The target is a DUF5329 domain-containing protein from Adhaeribacter.

Target sequence: MHKLFTFTFALLLTGWSQQVMAQQGKTGGIKPATVSARKLTEDQKIEHLINYIRGLEGATFIRNGSEYSAKAAAEHLELKRKNAGSRIKTARQFIDNLASESSMSGKKYQIRMKEGKTYFSRELLLKELERIEK

Starting nanobody sequence: QVKLEESGGGLVQAGGSLRLSCAASGRTASVIGTGWFRQTPGKERELVAAIDFEFDIIHYADSVKGRFTISRDNAKSTVYLQMNSLKPEDTAVYYCAASDGYKYKIYWGPGTQVTVSS

Folding the sequences together gives this model.
């Protein structure tokens, strides 16, 4: 009796699977480029530092006497990095030249953590950089 | 490159008002903040007021708080400094400044003289 319709299926998708594999192999492939968790590229270190800032829940960021959120601080650092382009090649340069003080006033950036203690942003970023380079 | 040009300077009596304008041209999309500095003879330039475009964070020098107001017109790429209750101590060359966010990289205008007579 009947029951043959199950392998029309056999069609198979042969052509599709080839095209899909070819397409997926082209983009989005995550190559942890020669880098283990301890051998991050400088670009990966900078992205980590910005995400570290973004993730400081309950922290208050202080710049030029104004207060703003961790999300806003991370977005501001992303904009500064984009504008700096190739002038920033290392995570240390990112910290020193973009993330430590206002370019206009010279005032040092500060973070008041959820528990109430205030740090210079440079201090926290250098400590986090050291942690991820271990 | 960003080019800046100030206008609106001049002579005014103490207690009076002036409005400075700073027009930006060139690669203005990279500018993330502008401000005003001033310089008197024999002294270094000092920051008067600044505005961060991304979040409209504004900073004033203590000597001008309550008297000066910085503002921005996005449509014209222009920043203003409204100076009220002027004092002889406000006499200086006023410079517009712009930043792309890189430490110590500031684009400068040529400056405009403000003179406040007693």
């Amino acid at each position: 009796m009947h029951k043959l319709f199950t392998f029309t299926f056999a069609l198979l998708l042969t052509g599709w699977s080839q095209q899909v594999m070819a397409q997926q192999g082209k983009t989005g492939g995550i190559k942890p480029a020669t880098v283990s968790a301890r051998k991050l590229t400088e670009d990966q270190k900078i992205e980590h530092l910005i995400n570290y800032i973004r993730g400081l829940e309950g922290a208050t960021f202080i710049r030029n006497g104004s207060e703003y959120s961790a999300k806003a601080a991370a977005e501001h650092l992303e904009l500064k990095r984009k504008n700096a382009g190739s002038r920033i090649k290392t995570a240390r340069q990112f910290i020193d030249n973009l993330a430590s003080e206002s370019s206009m006033s010279g005032k040092k950036y500060q973070i008041r953590m959820k528990e109430g203690k205030t740090y210079f942003s440079r201090e926290l970023l250098l400590k986090e950089l050291e942690r991820i380079e271990k | 490159q960003v080019k800046l040009e100030e206008s609106g300077g001049g002579l005014v009596q103490a207690g009076g008002s002036l409005r400075l304008s700073c027009a930006a041209s060139g690669r203005t999309a990279s500018v993330i903040g502008t401000g005003w500095f001033r310089q008197t003879p024999g002294k270094e330039r000092e920051l008067v007021a600044a505005i961060d475009f991304e979040f409209d964070i504004i900073h004033y020098a203590d000597s001008v708080k309550g008297r000066f107001t910085i503002s921005r017109d996005n449509a014209k790429s222009t920043v203003y400094l409204q100076m009220n209750s002027l004092k002889p101590e406000d006499t200086a060359v006023y410079y517009c400044a712009a930043s792309d966010g890189y430490k110590y990289k500031i684009y400068w205008g040529p400056g405009t003289q403000v003179t406040v007579s007693s």

All structures and binding outcomes here are computer predictions, not measurements.

Given Glu54→Asp in the binder's CDR2, the model expects improved binding. Both side chains rest against the target's Leu79 and carry the same charge, so the contacts do not explain why the shorter one is preferred. This variant becomes the parent, the design on which the next round builds.

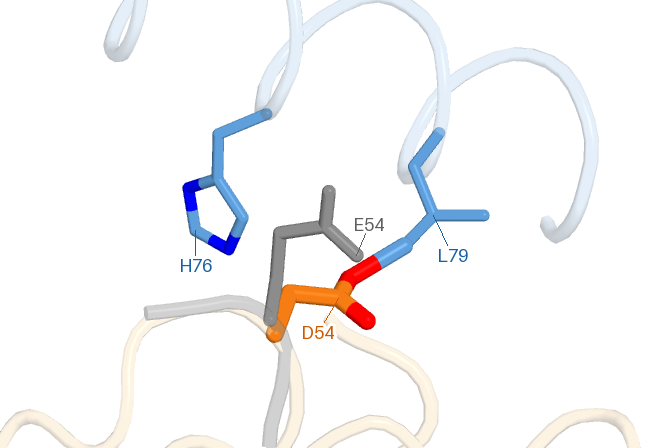
Glu54→Asp beside target His76 and Leu79, with the old side chain gray, the new one orange and target residues blue. Only one of the repeated predictions is pictured each time, with dashes for its possible hydrogen bonds; only those that persist from model to model count as bonds in the text.

As a variant of the parent, the CDR3 combination Ser99→Glu, Asp100→Gly and Tyr104→Val is predicted to be a far weaker binder. In the parent, Ser99 hydrogen-bonds to target Ser103, Asp100 forms a salt bridge with target Arg87, and Tyr104 grazes target Glu101. The variant cannot be placed reliably. Losing those polar pairings is a plausible cause, though no swap can be singled out.

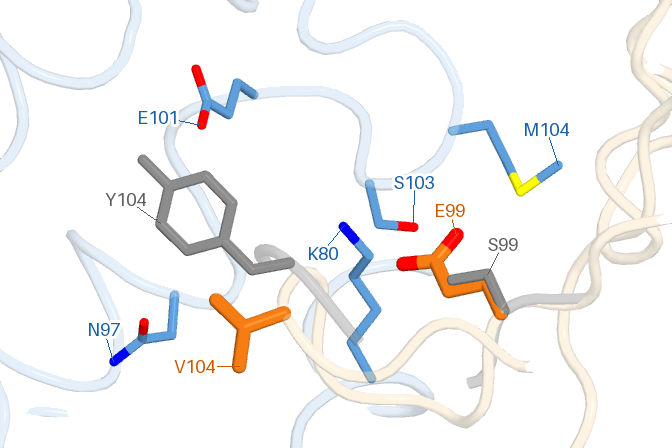
Ser99→Glu and Tyr104→Val, laid onto the parent's pose, near target Glu101, Ser103 and Met104.

Predicted binding after Gly33→Glu in CDR1: improved. Glycine has no steady partner, whereas glutamate reaches target Arg63 for a salt bridge and hydrogen-bonds to target Ser103. The binder's His59 also gains a hydrogen bond to the backbone of target Asn64. These additions appear to outweigh lost packing between binder Ser99 and target Met104, and the swap is carried forward.

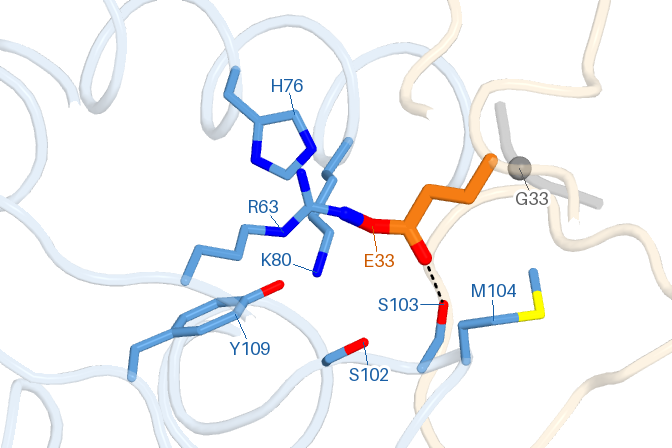
Gly33→Glu among target residues including Arg63, Ser103 and Met104.

The next round joins Ile32→Tyr in CDR1 with Gly101→Lys and Tyr102→Gly in CDR3, and computed binding worsens sharply. The parent's Ile32 lies against target Leu79 and Lys80, and the backbone of its Gly101 hydrogen-bonds to that lysine. Its Tyr102 covers target Arg87, Ile88, Asn97 and Leu98. Removing so broad a contact could be costly, but the variant has no trustworthy pose to confirm this.

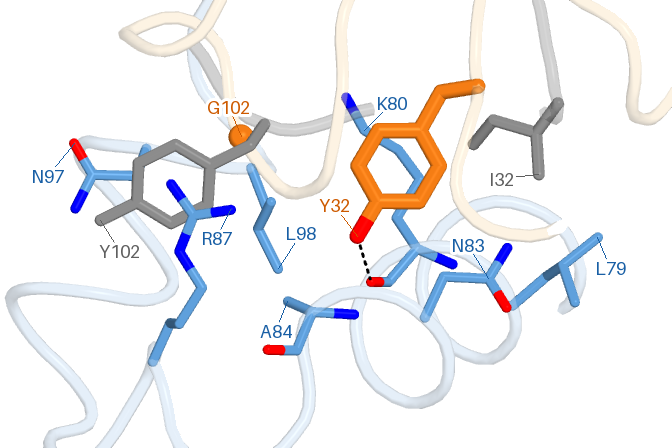
Tyr102→Gly and Ile32→Tyr with target Leu79, Lys80, Arg87, Asn97 and Leu98.

For Ser30→His and Gly35→Gln in CDR1 with Asp100→Glu in CDR3, the prediction is far worse. The parent's Ser30 and Asp100 both hold target Asn83 through backbone hydrogen bonds, while its Gly35 skims target Met104. No dependable arrangement emerges for the variant. All the replacements are larger, so crowding is one possible reason.

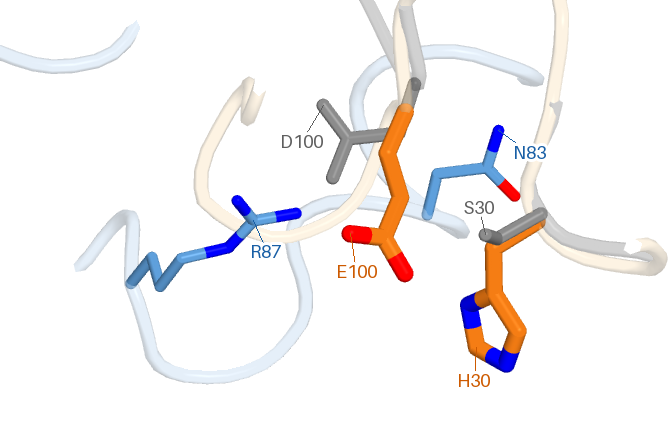
Asp100→Glu and Ser30→His, laid onto the parent's pose, with target Asn83 and Arg87.

If Ala97→Pro is introduced at the base of CDR3, binding is expected to weaken. Either residue only brushes target Met104, leaving the loss unexplained by contacts. Proline restricts the backbone and lacks an amide hydrogen, which may disturb the start of the loop.

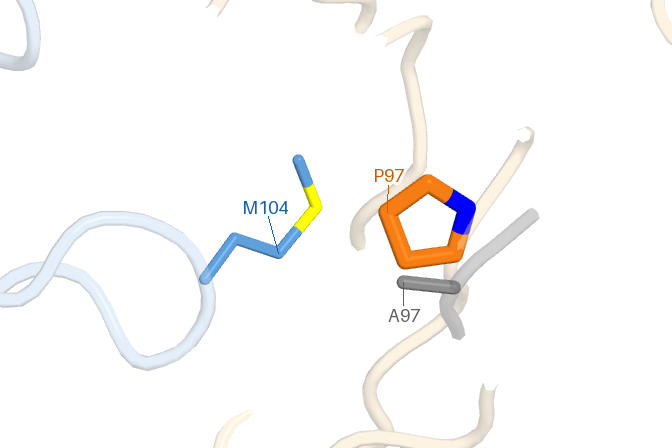
Ala97→Pro beside target Met104.

Given Asp100→Ala, Tyr102→Gly and Lys103→Ser in CDR3, the model expects greatly diminished binding. Alanine gives up the links to target Asn83 and Arg87, and glycine keeps only a trace of the tyrosine's packing. Serine loses Lys103's backbone-to-backbone hydrogen bond with target Asn97, along with its contact with target Glu101. Much of the loop's grip disappears at once, so the cost cannot be divided among the swaps.

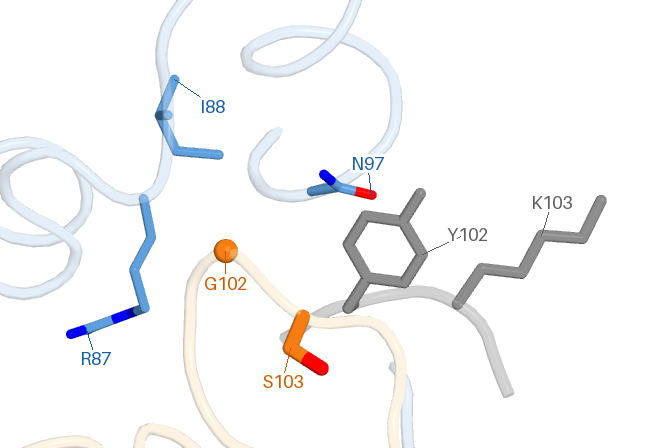
Tyr102→Gly and Lys103→Ser near target Arg87, Ile88 and Asn97, with the parent laid onto the new pose.

The parent with Thr34→Val in CDR1 is modelled as a weaker binder. Contact with target Met104 stays marginal, but binder His59 loses its hydrogen bond to the backbone of target Asn64. Valine resembles threonine in shape, so the missing hydroxyl may matter indirectly, through the binder's own structure.

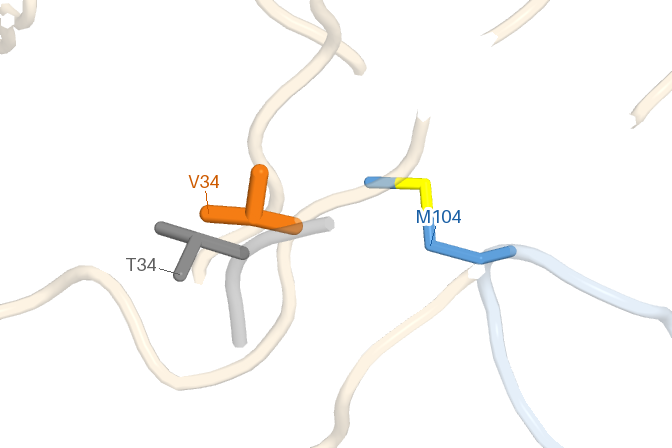
Thr34→Val beside target Met104.

Predicted binding after Lys103→Asp in CDR3: much reduced. Lysine lies along target Asn97 and Glu101, whereas aspartate merely grazes target Arg87. The binder shifts, and its Asp100 lets go of target Asn83 and Arg87. Repulsion from target Glu101 may contribute, as may the loss of lysine's long packing surface.

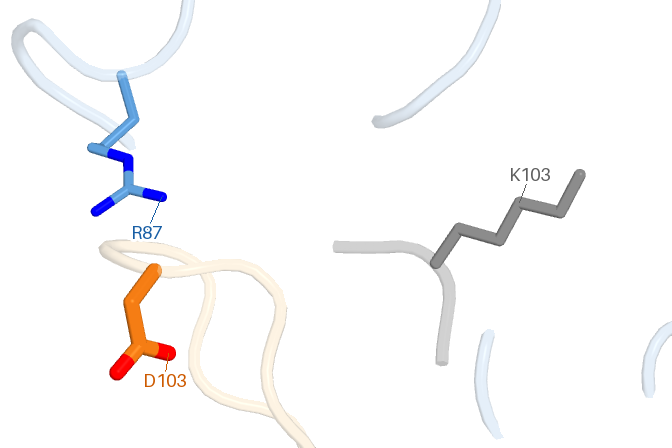
Lys103→Asp near target Arg87, with the parent laid onto the new pose.

This round concerns Gly101→Leu in CDR3, and modelled binding worsens greatly. Leucine finds a hydrophobic partner in target Leu98, but the backbone hydrogen bond to target Lys80 is lost. The binder moves, separating its Ser30 from target Asn83 and its Ile32 from target Lys80. Glycine probably permits a close approach or a turn that a bulky residue cannot.

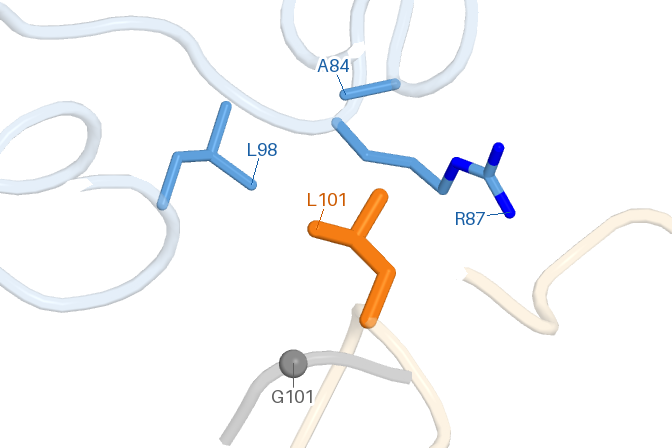
Gly101→Leu near target Ala84, Arg87 and Leu98, with the parent laid onto the new pose.

For Gly35→Val in CDR1, the computed verdict is worse. Valine presses against target Met104, as the binder's Ala97 and Ser99 now do. However, binder Glu33 loses its hydrogen bond to target Ser103, and binder Leu47 and His59 lose their packing against target Ser105 and Asn64, respectively. Filling space around the methionine seems to spoil the fit nearby.

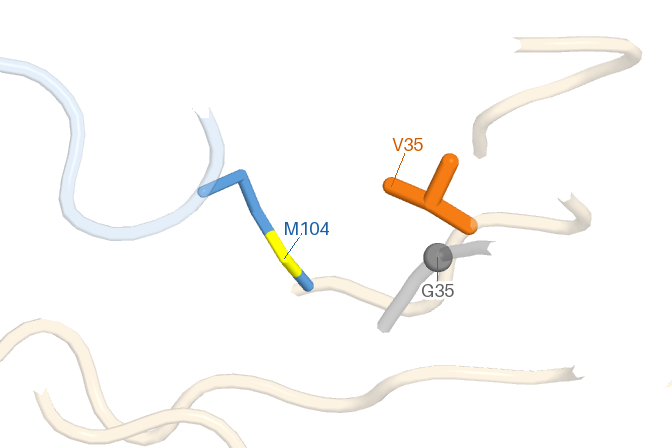
Gly35→Val beside target Met104.

If Lys103→Thr is introduced into CDR3, binding is predicted to weaken severely. The model finds no convincing placement to replace the one in which lysine meets target Asn97 and Glu101. Since threonine is neutral, repulsion cannot explain both this result and the aspartate one. Lysine's length, its positive charge or both are likely needed.

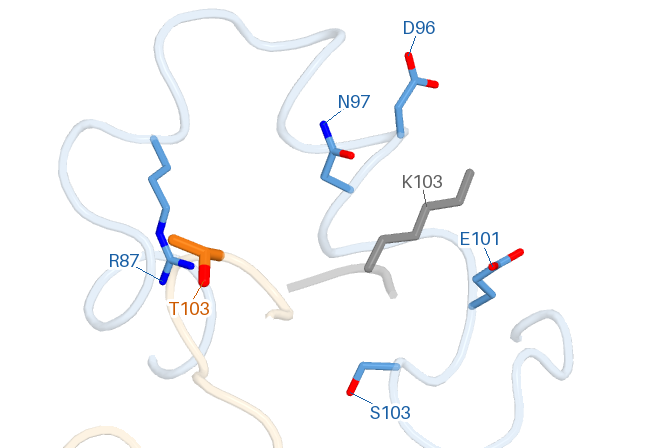
Lys103→Thr, laid onto the parent's pose, near target Asp96, Asn97 and Glu101.

Given Ala98→Lys in CDR3, the model expects diminished binding. Both residues make only glancing contact with target Met104, and the added charge finds no target partner. The contacts offer no clear reason for the decline.

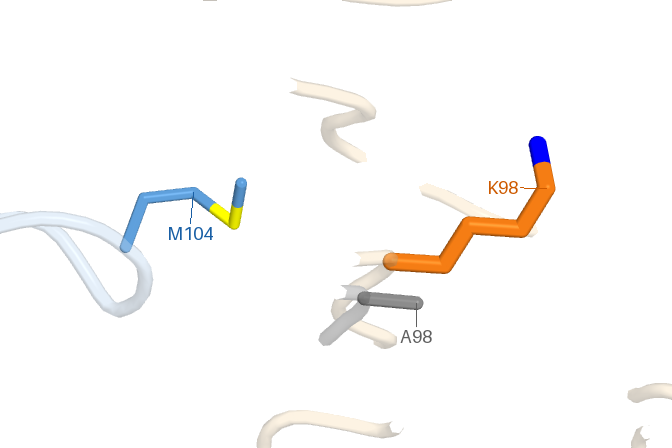
Ala98→Lys beside target Met104.

As a variant of the parent, Phe55→Trp in CDR2 is predicted to bind about equally well. Phenylalanine leans on target His76, and the larger ring extends to target Tyr68, Ala72 and Ala73. Meanwhile, binder Lys105 comes near the like-charged target Arg87, perhaps offsetting the wider coverage. The swap is not kept.

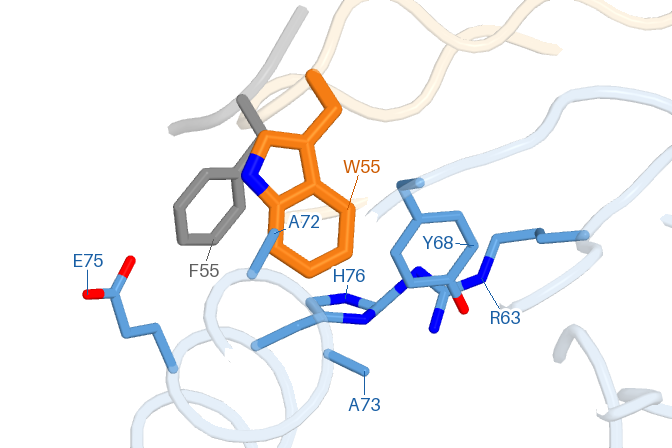
Phe55→Trp with target Tyr68, Ala72, Ala73 and His76.

Computed binding after Ile32→Tyr in CDR1 with Ala98→Met and Ser99→Leu in CDR3: greatly reduced. Leucine's side chain cannot reproduce serine's hydrogen bond to target Ser103, and methionine adds bulk where lysine was already unfavorable. With the variant's position on the target uncertain, these remain suggestions, and tyrosine's part is unresolved.

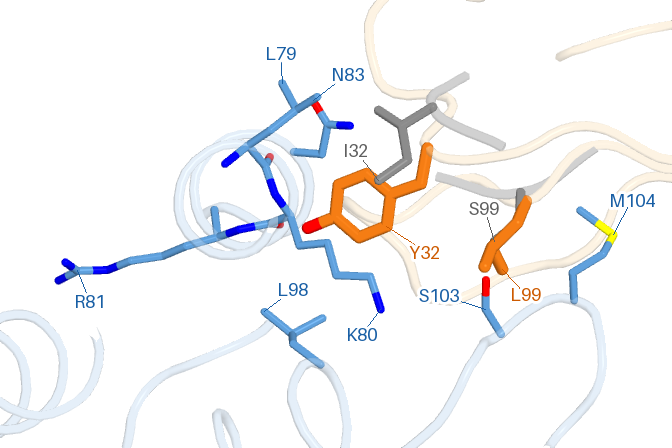
Ile32→Tyr and Ser99→Leu, laid onto the parent's pose, near target Leu79, Lys80, Ser103 and Met104.

Next come Ser30→Thr and Ile32→Tyr in CDR1 with Tyr104→His in CDR3, and predicted binding improves. Thr30 preserves the backbone hydrogen bond to target Asn83. Tyr32 retains isoleucine's packing against target Leu79 and Lys80, and adds both packing and hydrogen bonds with target Arg63 and His76. His104 loses the hydrogen bond that the parent's Tyr104 makes to target Glu101.

A ring tipped with a hydroxyl plausibly suits the partly nonpolar, partly polar patch around target His76, although no variant isolates its contribution. The earlier setbacks involving Tyr32 evidently depend on the accompanying swaps. All three changes pass into the new parent.

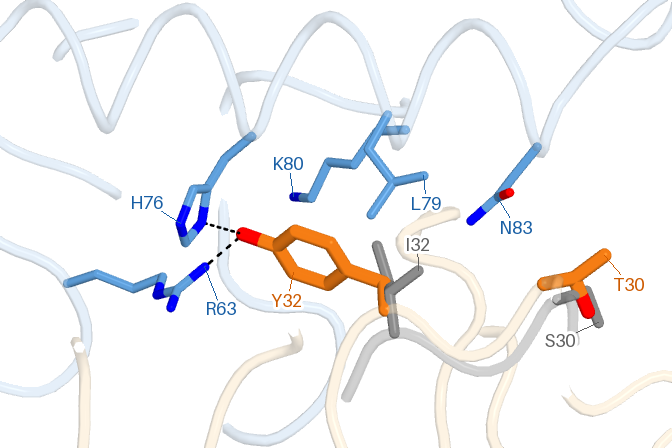
Ile32→Tyr and Ser30→Thr with target Arg63, His76, Leu79, Lys80 and Asn83.

For Tyr102→Gly alone in CDR3, the prediction is far worse. The ring's packing across target Arg87, Ile88, Asn97 and Leu98 largely vanishes. Binder Tyr32 now meets target Ala84 and Leu98 but leaves target Arg63, and binder Thr30 releases target Asn83. Tyr102 thus appears both to anchor its own loop and to keep CDR1 in place.

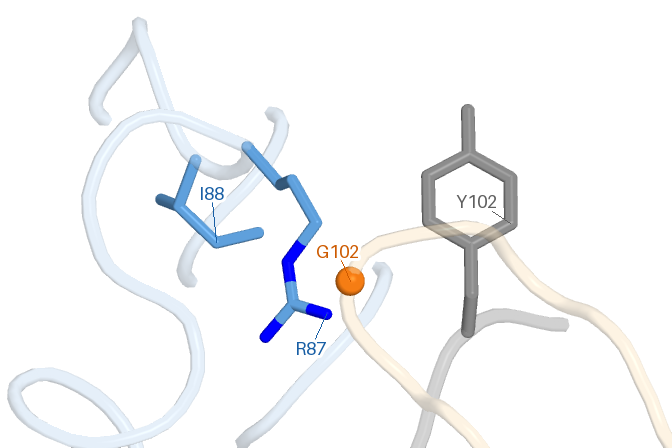
Tyr102→Gly near target Arg87 and Ile88, with the parent laid onto the new pose.

If Phe55→Glu in CDR2 is introduced with Gly101→Lys and Ile106→Lys in CDR3, binding is expected to weaken greatly. Position 55 has no steady partner before or after. Lys101 and Lys106 gain hydrogen bonds to the target backbone at Glu101 and Ser103, respectively, yet the binder shifts and its Thr30 and Tyr32 lose target Asn83 and Arg63. This fits a need for glycine at 101, though the other swaps may share responsibility.

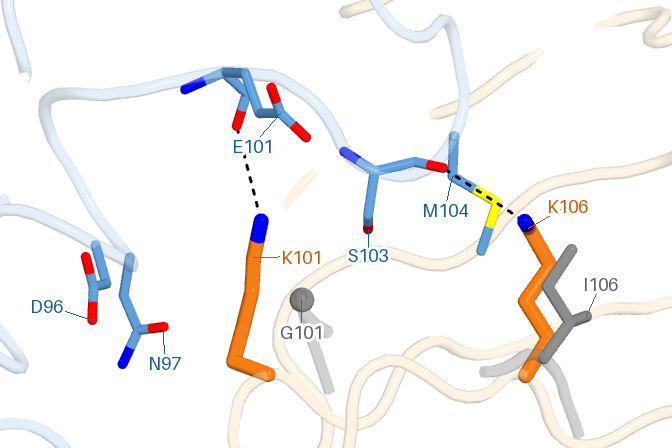
Gly101→Lys and Ile106→Lys near target Asn97, Glu101, Ser103 and Met104, with the parent laid onto the new pose.

The best design overall carries Ser30→Thr, Ile32→Tyr, Gly33→Glu, Glu54→Asp and Tyr104→His. It is predicted to bind far better than the starting nanobody, with moderate confidence in the modelled interface.

Final sequence: QVKLEESGGGLVQAGGSLRLSCAASGRTATVYETGWFRQTPGKERELVAAIDFDFDIIHYADSVKGRFTISRDNAKSTVYLQMNSLKPEDTAVYYCAASDGYKHKIYWGPGTQVTVSS

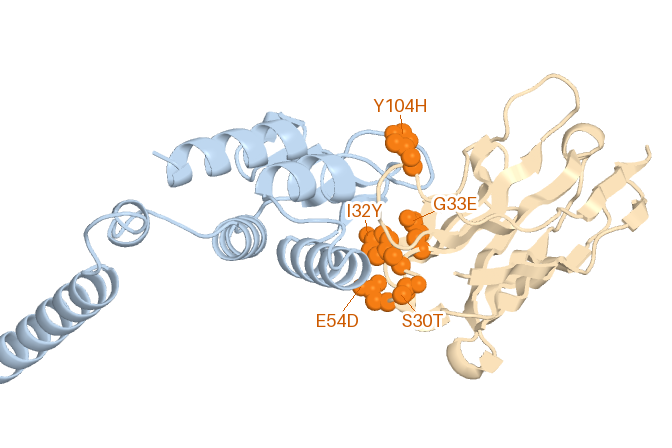
The final complex, with the target pale blue, the binder pale orange and side chains that differ from the start as orange spheres.

Against this target, the predictions favor preserving the core of CDR3: Ser99 bonded to target Ser103, an acidic Asp100 paired with target Arg87, a compact Gly101, an aromatic Tyr102 over target Ile88 and Leu98, and a long, basic Lys103 along target Asn97 and Glu101. The binder's backbone at positions 30 and 100 holds target Asn83.

In the other loops, they favor a design with Tyr32 and Asp52 engaging target Arg63 and His76. Glutamate at binder position 33 and aspartate at 54 each help when introduced, though their eventual roles are less clear: in the final model Glu33 rests on target Met104 without its earlier salt bridge, and Asp54 lies near the like-charged target Glu75.

The predictions disfavor bulk at binder positions 35, 98 and 101, proline at 97, valine at 34, removal of the ring at 102 and short replacements at 103. Added contact, such as tryptophan provides at 55, is not enough by itself, and it tends to be a poor trade when it displaces the existing hydrogen bonds.